The target is an IS3/IS911 transposase from Actinomycetes, or possibly a single domain of it. The site of interest spans two helical stretches and their adjoining loops, and mixes aromatic and aliphatic side chains with charged ones.

Target sequence: MPRPYPREFRDDVVRVARNRDDGVTIEQIATDFGVHPMTLTKWMRQADVDEGAKPGKSTNDSEVSPS

The starting design is a helical minibinder of 94 residues: HLRELRRDVRRLLSIFKGYARPFRFRIRFYREMGGDEEAIEEFLEAAEEFEELERRFNAMPDSPERLRKLRRMLRRALRRLRREVRKLRREMAQ

The two are predicted to dock like this:
Amino acid sequence: MPRPYPREFRDDVVRVARNRDDGVTIEQIATDFGVHPMTLTKWMRQADVDEGAKPGKSTNDSEVSPS
Amino acid sequence: HLRELRRDVRRLLSIFKGYARPFRFRIRFYREMGGDEEAIEEFLEAAEEFEELERRFNAMPDSPERLRKLRRMLRRALRRLRREVRKLRREMAQ
Repeated sequence: MPRPYPREFRDDVVRVARNRDDGVTIEQIATDFGVHPMTLTKWMRQADVDEGAKPGKSTNDSEVSPS
Repeated sequence: HLRELRRDVRRLLSIFKGYARPFRFRIRFYREMGGDEEAIEEFLEAAEEFEELERRFNAMPDSPERLRKLRRMLRRALRRLRREVRKLRREMAQ
């Protein structure tokens, strides 16, 4: 029996979390999708690493600091 | 202003895609297990409403009036979709 692909599911949930409306919390989104808030937090951190720090881990090393 | 309205609409559409796609895969599994067809139909109707609004956004020329109306419709549809998602999760947990 086919299963949902975890990568596609993870990517969709992270997208919702990043674009959430004001007043919607990470915990609420995790509840909506049936995942633990810690799991969603880990996925968001990993996605940030993948997107911002494409050559490495941290985005701050490769970019101008916000401050 | 027009840029802010476009950004809001795109953000709402992105949230919709994030809710609709994962639950469609889970719905197929839930239906195969003999899940509650009424709850499934309500979720699919909410998702269809969003898909129609996305098509309208992609097809219409921008104007502040049209974007404000679309944003309002998208917010209403998103509230419905989230409600149906929470109902469906409760049904699947039982």

Everything said here about structures and binding comes from computational prediction, not measurement. The starting design, which the calculation cannot place confidently on the target, is the initial running best.

Tyr19Asn, in the binder's first helix, is predicted to be harmful. A large aromatic side chain becomes a small amide, but neither design docks convincingly, so there are no contacts to explain the loss.

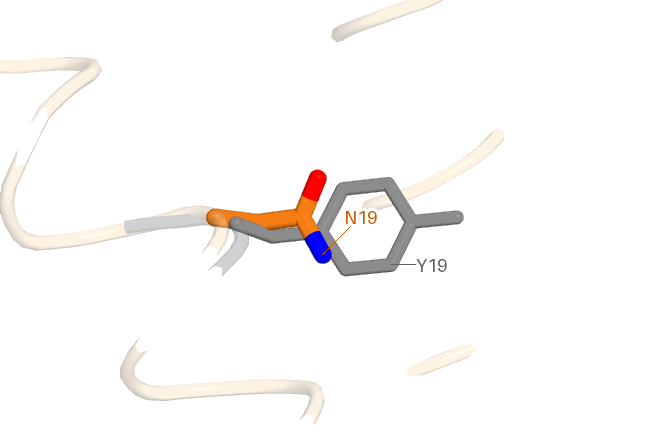
Tyr19Asn, with the old binder laid onto the new pose, the old side chain gray and the new one orange; target residues, blue in close-ups, are too distant to appear. The close-ups each come from a single predicted structure, whose polar contacts are dashed; the description keeps to bonds found in a majority of the models.

Arg11Tyr, earlier in the same helix, scores below the starting design. It trades a flexible positive side chain for a neutral ring, and the binder's placement stays uncertain.

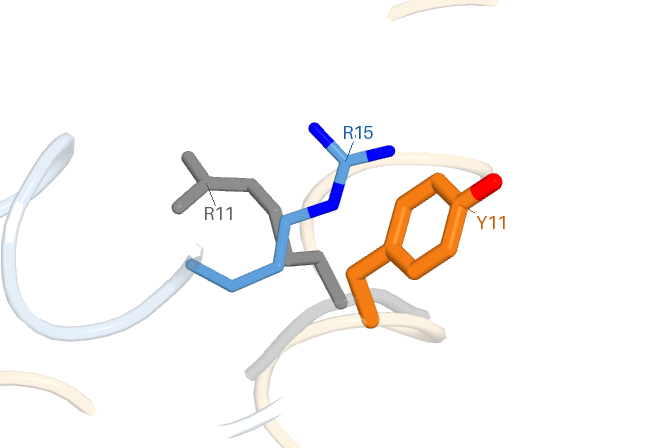
Arg11Tyr near target Arg15, with the old binder laid onto the new pose.

With Tyr19Ile, computed binding goes down. Isoleucine is hydrophobic but lacks the ring and hydroxyl, which suggests that hydrophobicity alone is not enough here, though no reliable pose backs that up.

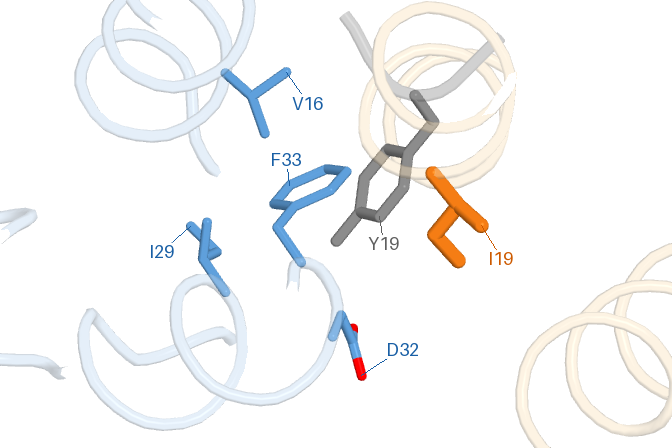
Tyr19Ile with target Val16, Ile29, Asp32 and Phe33.

Arg26Val, further along the first helix, is disfavored by the calculation. The side chain loses both reach and charge, and without a settled pose we cannot tell whether either matters.

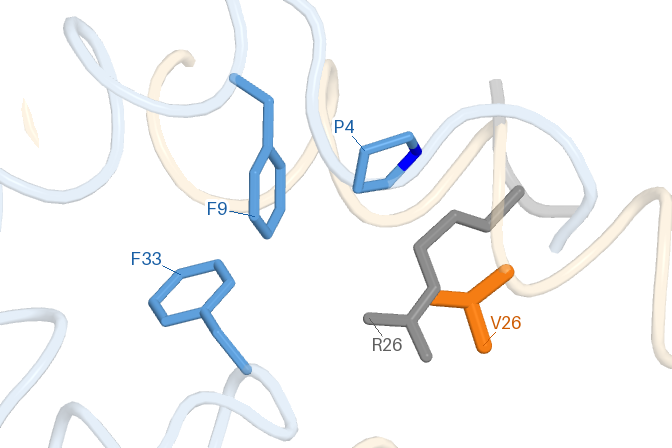
Arg26Val with target Pro4, Phe9 and Phe33.

Tyr19Val is predicted to be deleterious, and the docking remains unresolved. An amide and two branched aliphatic groups have all fallen short of tyrosine, hinting that its size, ring or hydroxyl is useful.

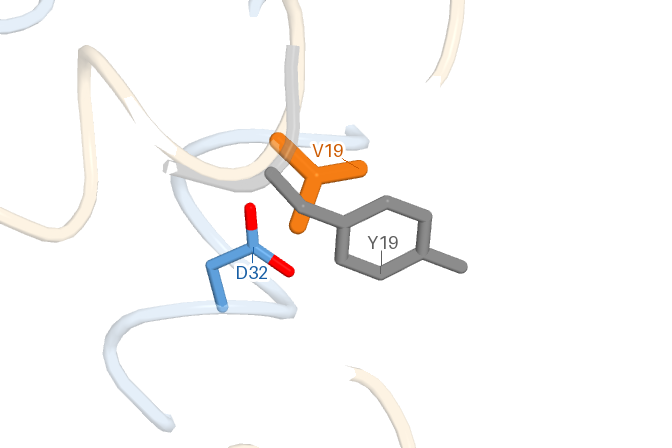
Tyr19Val near target Asp32, with the old binder laid onto the new pose.

Arg26Tyr/Phe29Asn is predicted to be neutral. The first helix gains a ring at one position and loses one about a turn later, without acquiring a defined place on the target. Neither mutation is kept.

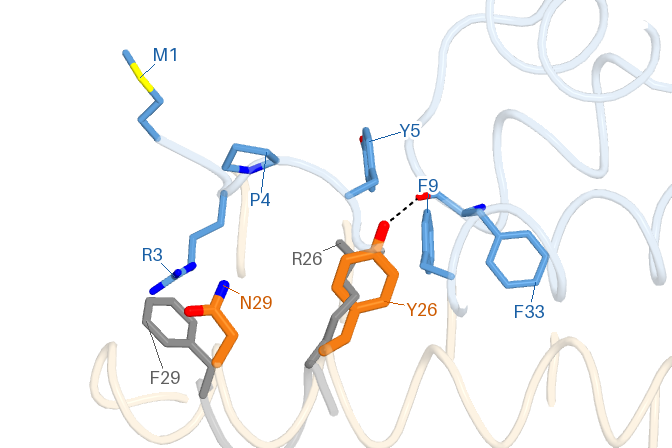
Arg26Tyr/Phe29Asn with target residues including Pro4, Tyr5, Phe9 and Phe33.

Ser14Asp/Leu53Phe/Ala59Glu scores about level with the starting design. It adds an acid to the first helix, and a ring and another acid to the second. No dependable interface emerges, and the starting design remains the running best.

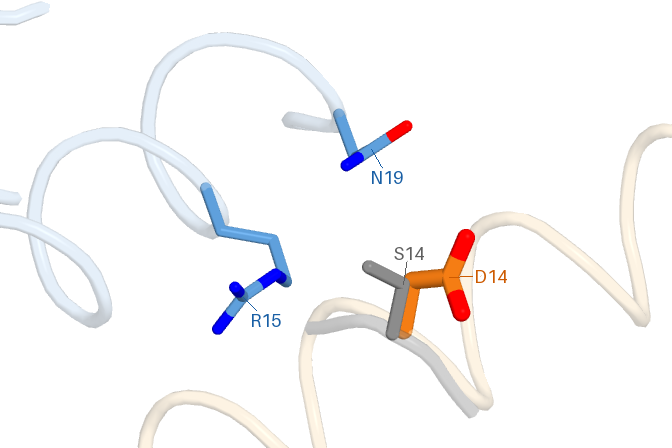
Ser14Asp with target Arg15 and Asn19.

With Pro22Val/Ala59Glu, computed binding goes up sharply, and this variant becomes the running best. The binder now has a confident pose, with its Val22 resting against target Phe9 and Phe33. Proline lacks the backbone NH needed for a helical hydrogen bond, so replacing it may regularize the first helix while offering those rings a compact hydrophobic partner. Binder Glu59 makes no persistent contact and was also in the preceding neutral variant. Val22 is therefore the likelier cause, although the two mutations are not separated here.

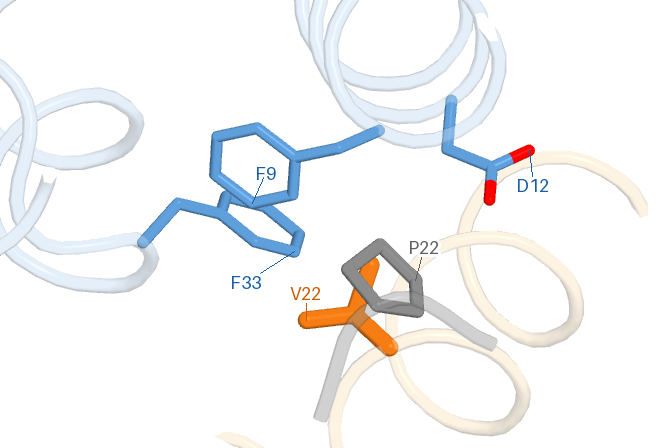
Pro22Val with target Phe9, Asp12 and Phe33.

Arg11Ser/Arg75His is predicted to be very harmful. In the running best, Arg11 lies against target Asn19, while Arg75, in the binder's third helix, touches target Asp21 and forms a salt bridge with it. With both arginines replaced by shorter, largely uncharged residues, the pose becomes uncertain. Either change, or both, could be responsible.

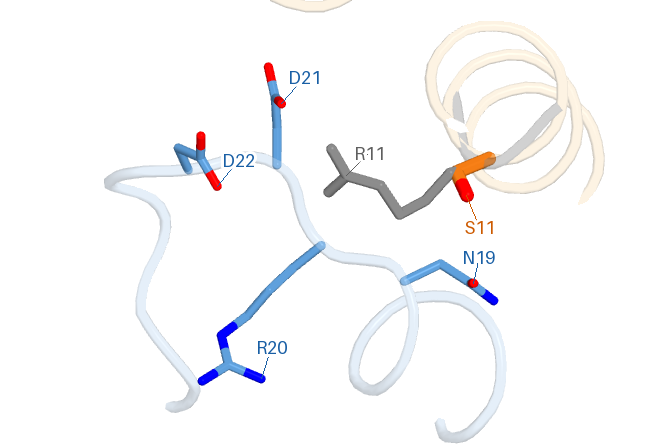
Arg11Ser with target Asn19, Arg20, Asp21 and Asp22, the variant laid onto the earlier design's pose.

Val22Ser/Glu51Asp scores below the running best. Serine still meets target Phe9 and Phe33, but a small polar group is probably a poorer partner for them, and binder Arg75 loses its packing against target Asp21. Position 51, in the binder's second helix, has no lasting target contact in either form, though aspartate's weaker helix preference could contribute.

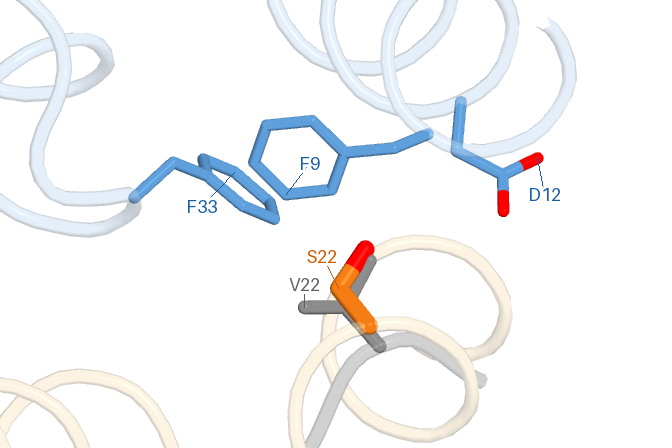
Val22Ser with target Phe9, Asp12 and Phe33.

The calculation disfavors Arg75Ile. Isoleucine keeps neither the salt bridge nor the packing with target Asp21, and binder Ile15 also loses touch with target Arg20. This single mutation suggests that the arginine helps hold the target's loop against the binder.

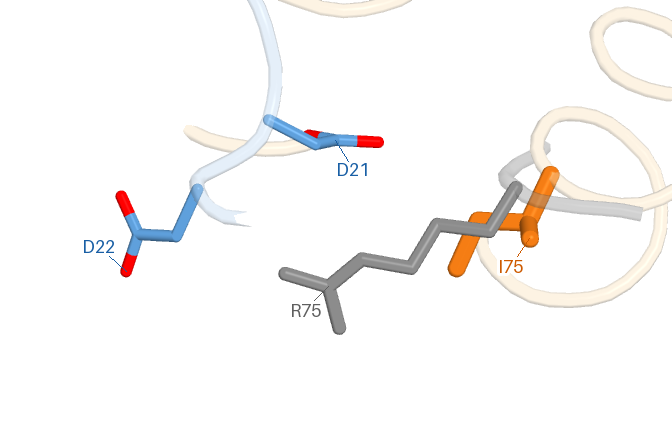
Arg75Ile with target Asp21 and Asp22.

Arg75Lys/Arg82Glu sends computed binding down steeply. Binder Arg75 and Arg82 pair with target Asp21 and Asp32 respectively in the running best, whereas the variant cannot be placed reliably. Lysine retains its charge, but glutamate puts an acid where target Asp32 had a positive partner. Repulsion is a plausible explanation, though lysine's shorter reach may share the blame.

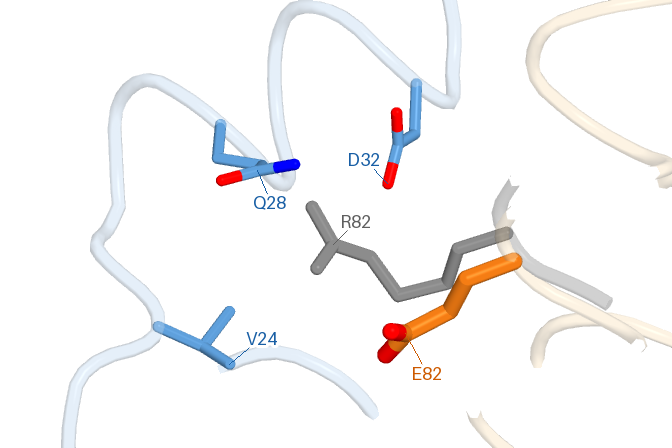
Arg82Glu with target Val24, Gln28 and Asp32.

Val22Ile is predicted to be deleterious. Isoleucine keeps valine's contacts with target Phe9 and Phe33 and also reaches target Asp12, so no lost contact explains the result. Perhaps the extra carbon fits less comfortably in a tight space.

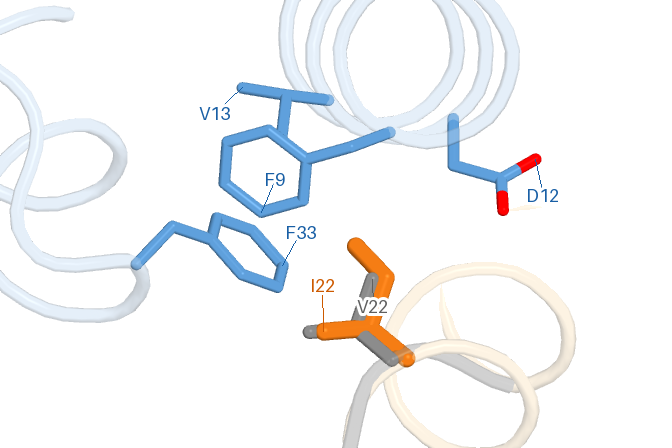
Val22Ile with target Phe9, Asp12, Val13 and Phe33.

Val22Ala also scores below the running best. Alanine still touches both target phenylalanines, but binder Arg75 loses its packing and salt bridge with target Asp21. With smaller and larger side chains both disfavored, valine seems to have the size and shape that seat this helix best.

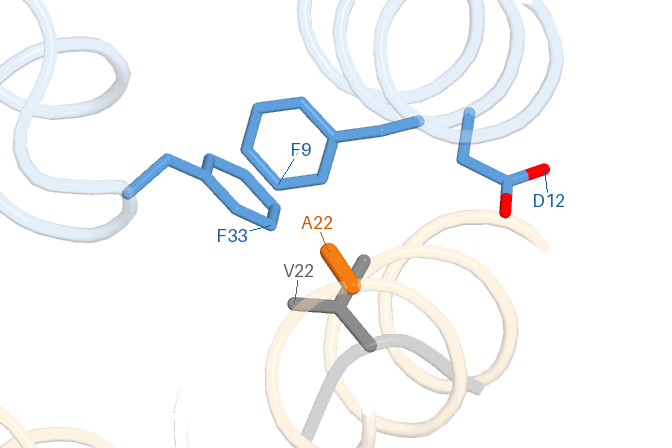
Val22Ala with target Phe9, Asp12 and Phe33.

Val85His, in the third helix, is strongly disfavored by the calculation. Valine sits against target Asp32, and with histidine the binder no longer docks with confidence. A bulkier, more polar ring may be hard to accommodate where the two proteins come this close, even beside an acid.

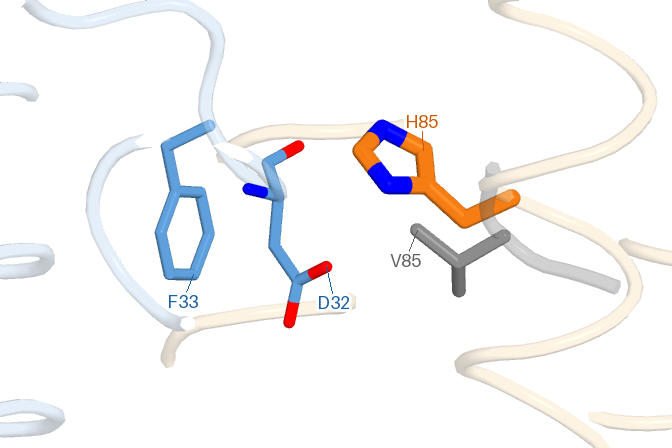
Val85His with target Asp32 and Phe33.

Lys17Glu, in the first helix, is predicted to be beneficial and is carried forward. The lysine has no consistent partner on the target, whereas glutamate forms a salt bridge with target Arg15. Reversing the charge presumably turns an unfavorable neighbor into an attractive one. Elsewhere, binder Arg89 gains a contact with target Gly34.

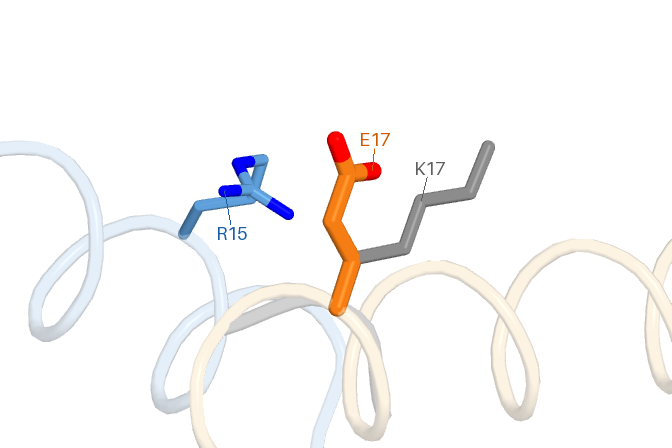
Lys17Glu with target Arg15.

Ile15Ala scores above the running best and replaces it. The isoleucine contacts target Asn19 and Arg20, while alanine settles against target Val16 and Asn19. Binder Arg11 gains a hydrogen bond to the backbone of target Arg18, binder Ser14 meets target Asn19, and binder Arg89 meets target Phe33. The smaller side chain probably lets the helix lie closer, bringing other residues into reach.

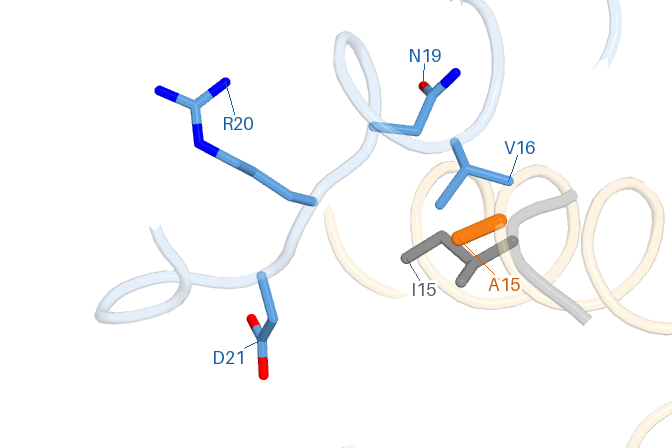
Ile15Ala with target Val16, Asn19, Arg20 and Asp21.

Phe50Leu/Arg86Lys/Glu91Ala is predicted to be helpful, and all three mutations are kept. The contacts do not explain why. Binder positions 50 and 91, in the second and third helices, have no regular target contact before or after, and Lys86 only grazes target Asp32 where arginine made a salt bridge. Binder Arg11 also loses its bond to target Arg18, and binder Arg89 its packing against target Phe33 and Gly34. An adjustment within the binder's own fold is possible, but no single mutation can be credited.

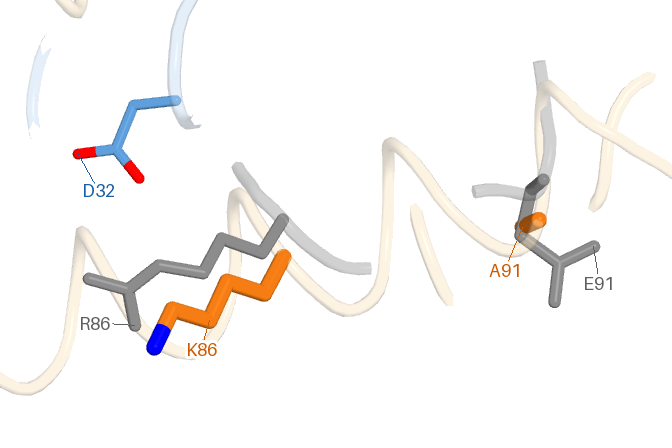
Arg86Lys/Glu91Ala with target Asp32.

Lys69Glu leaves computed binding about unchanged and is not kept. Neither side chain at this third-helix position engages the target steadily, which is consistent with the charge reversal making little difference.

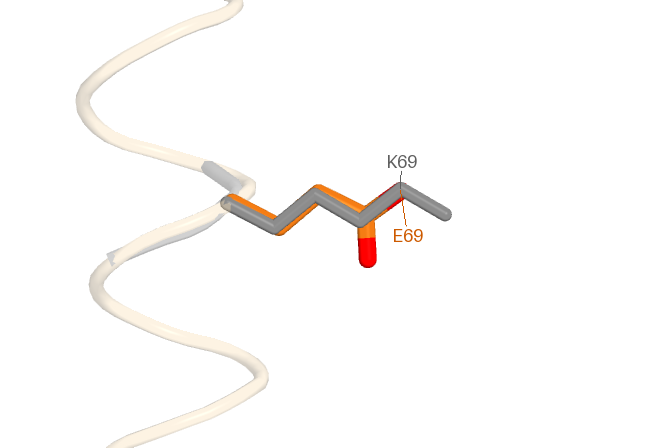
Lys69Glu, with the old binder laid onto the new pose and no target residue near enough to draw.

The best design overall carries Ile15Ala/Lys17Glu/Pro22Val/Phe50Leu/Ala59Glu/Arg86Lys/Glu91Ala. It scores far above the starting design, and its interface is predicted with confidence.

Final sequence: HLRELRRDVRRLLSAFEGYARVFRFRIRFYREMGGDEEAIEEFLEAAEELEELERRFNEMPDSPERLRKLRRMLRRALRRLRREVKKLRRAMAQ

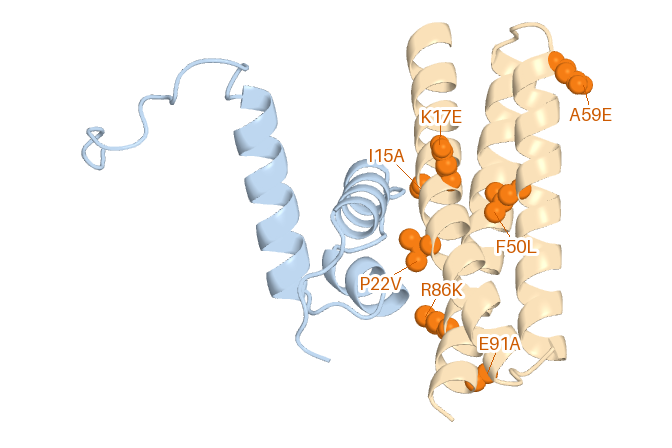
The whole final complex, with the target pale blue, the binder pale orange and side chains that differ from the start as orange spheres.

The predictions favor a binder that lays one helix across the target's hydrophobic patch of Phe9, Val16 and Phe33. Binder position 22 does best with valine, which in the final model touches target Phe9, Asp12 and Phe33. Binder Tyr19 lies against target Val16, Asp32 and Phe33 and hydrogen bonds to that aspartate, a double role that may explain why its replacements fare worse, although they are tested only before a pose emerges. Binder Phe23 adds a ring against target Phe33, and at binder position 15 a small alanine is preferred to isoleucine.

Around this patch, the calculation favors complementary charges and hydrogen bonds. Binder Arg21, Arg75 and Arg82 pair with target Asp12, Asp21 and Asp32, respectively. Binder Arg11, Arg26 and Arg89 bond to the target backbone at Arg20, Phe33 and Thr31, and binder Ser14 bonds to target Asn19. Binder Leu12 and Val85 supply aliphatic packing against target Asp21 and Asp32. Glutamate is preferred to lysine at binder position 17, although its salt bridge with target Arg15 is not among the final model's contacts.

On the binder, the predictions argue against giving up Tyr19, shrinking or enlarging Val22, replacing Val85 with a bulky polar ring, or swapping Arg75 for a hydrophobic residue. Less directly, since the evidence comes from combined mutations, they also argue against proline at binder position 22 and against an acid facing target Asp32.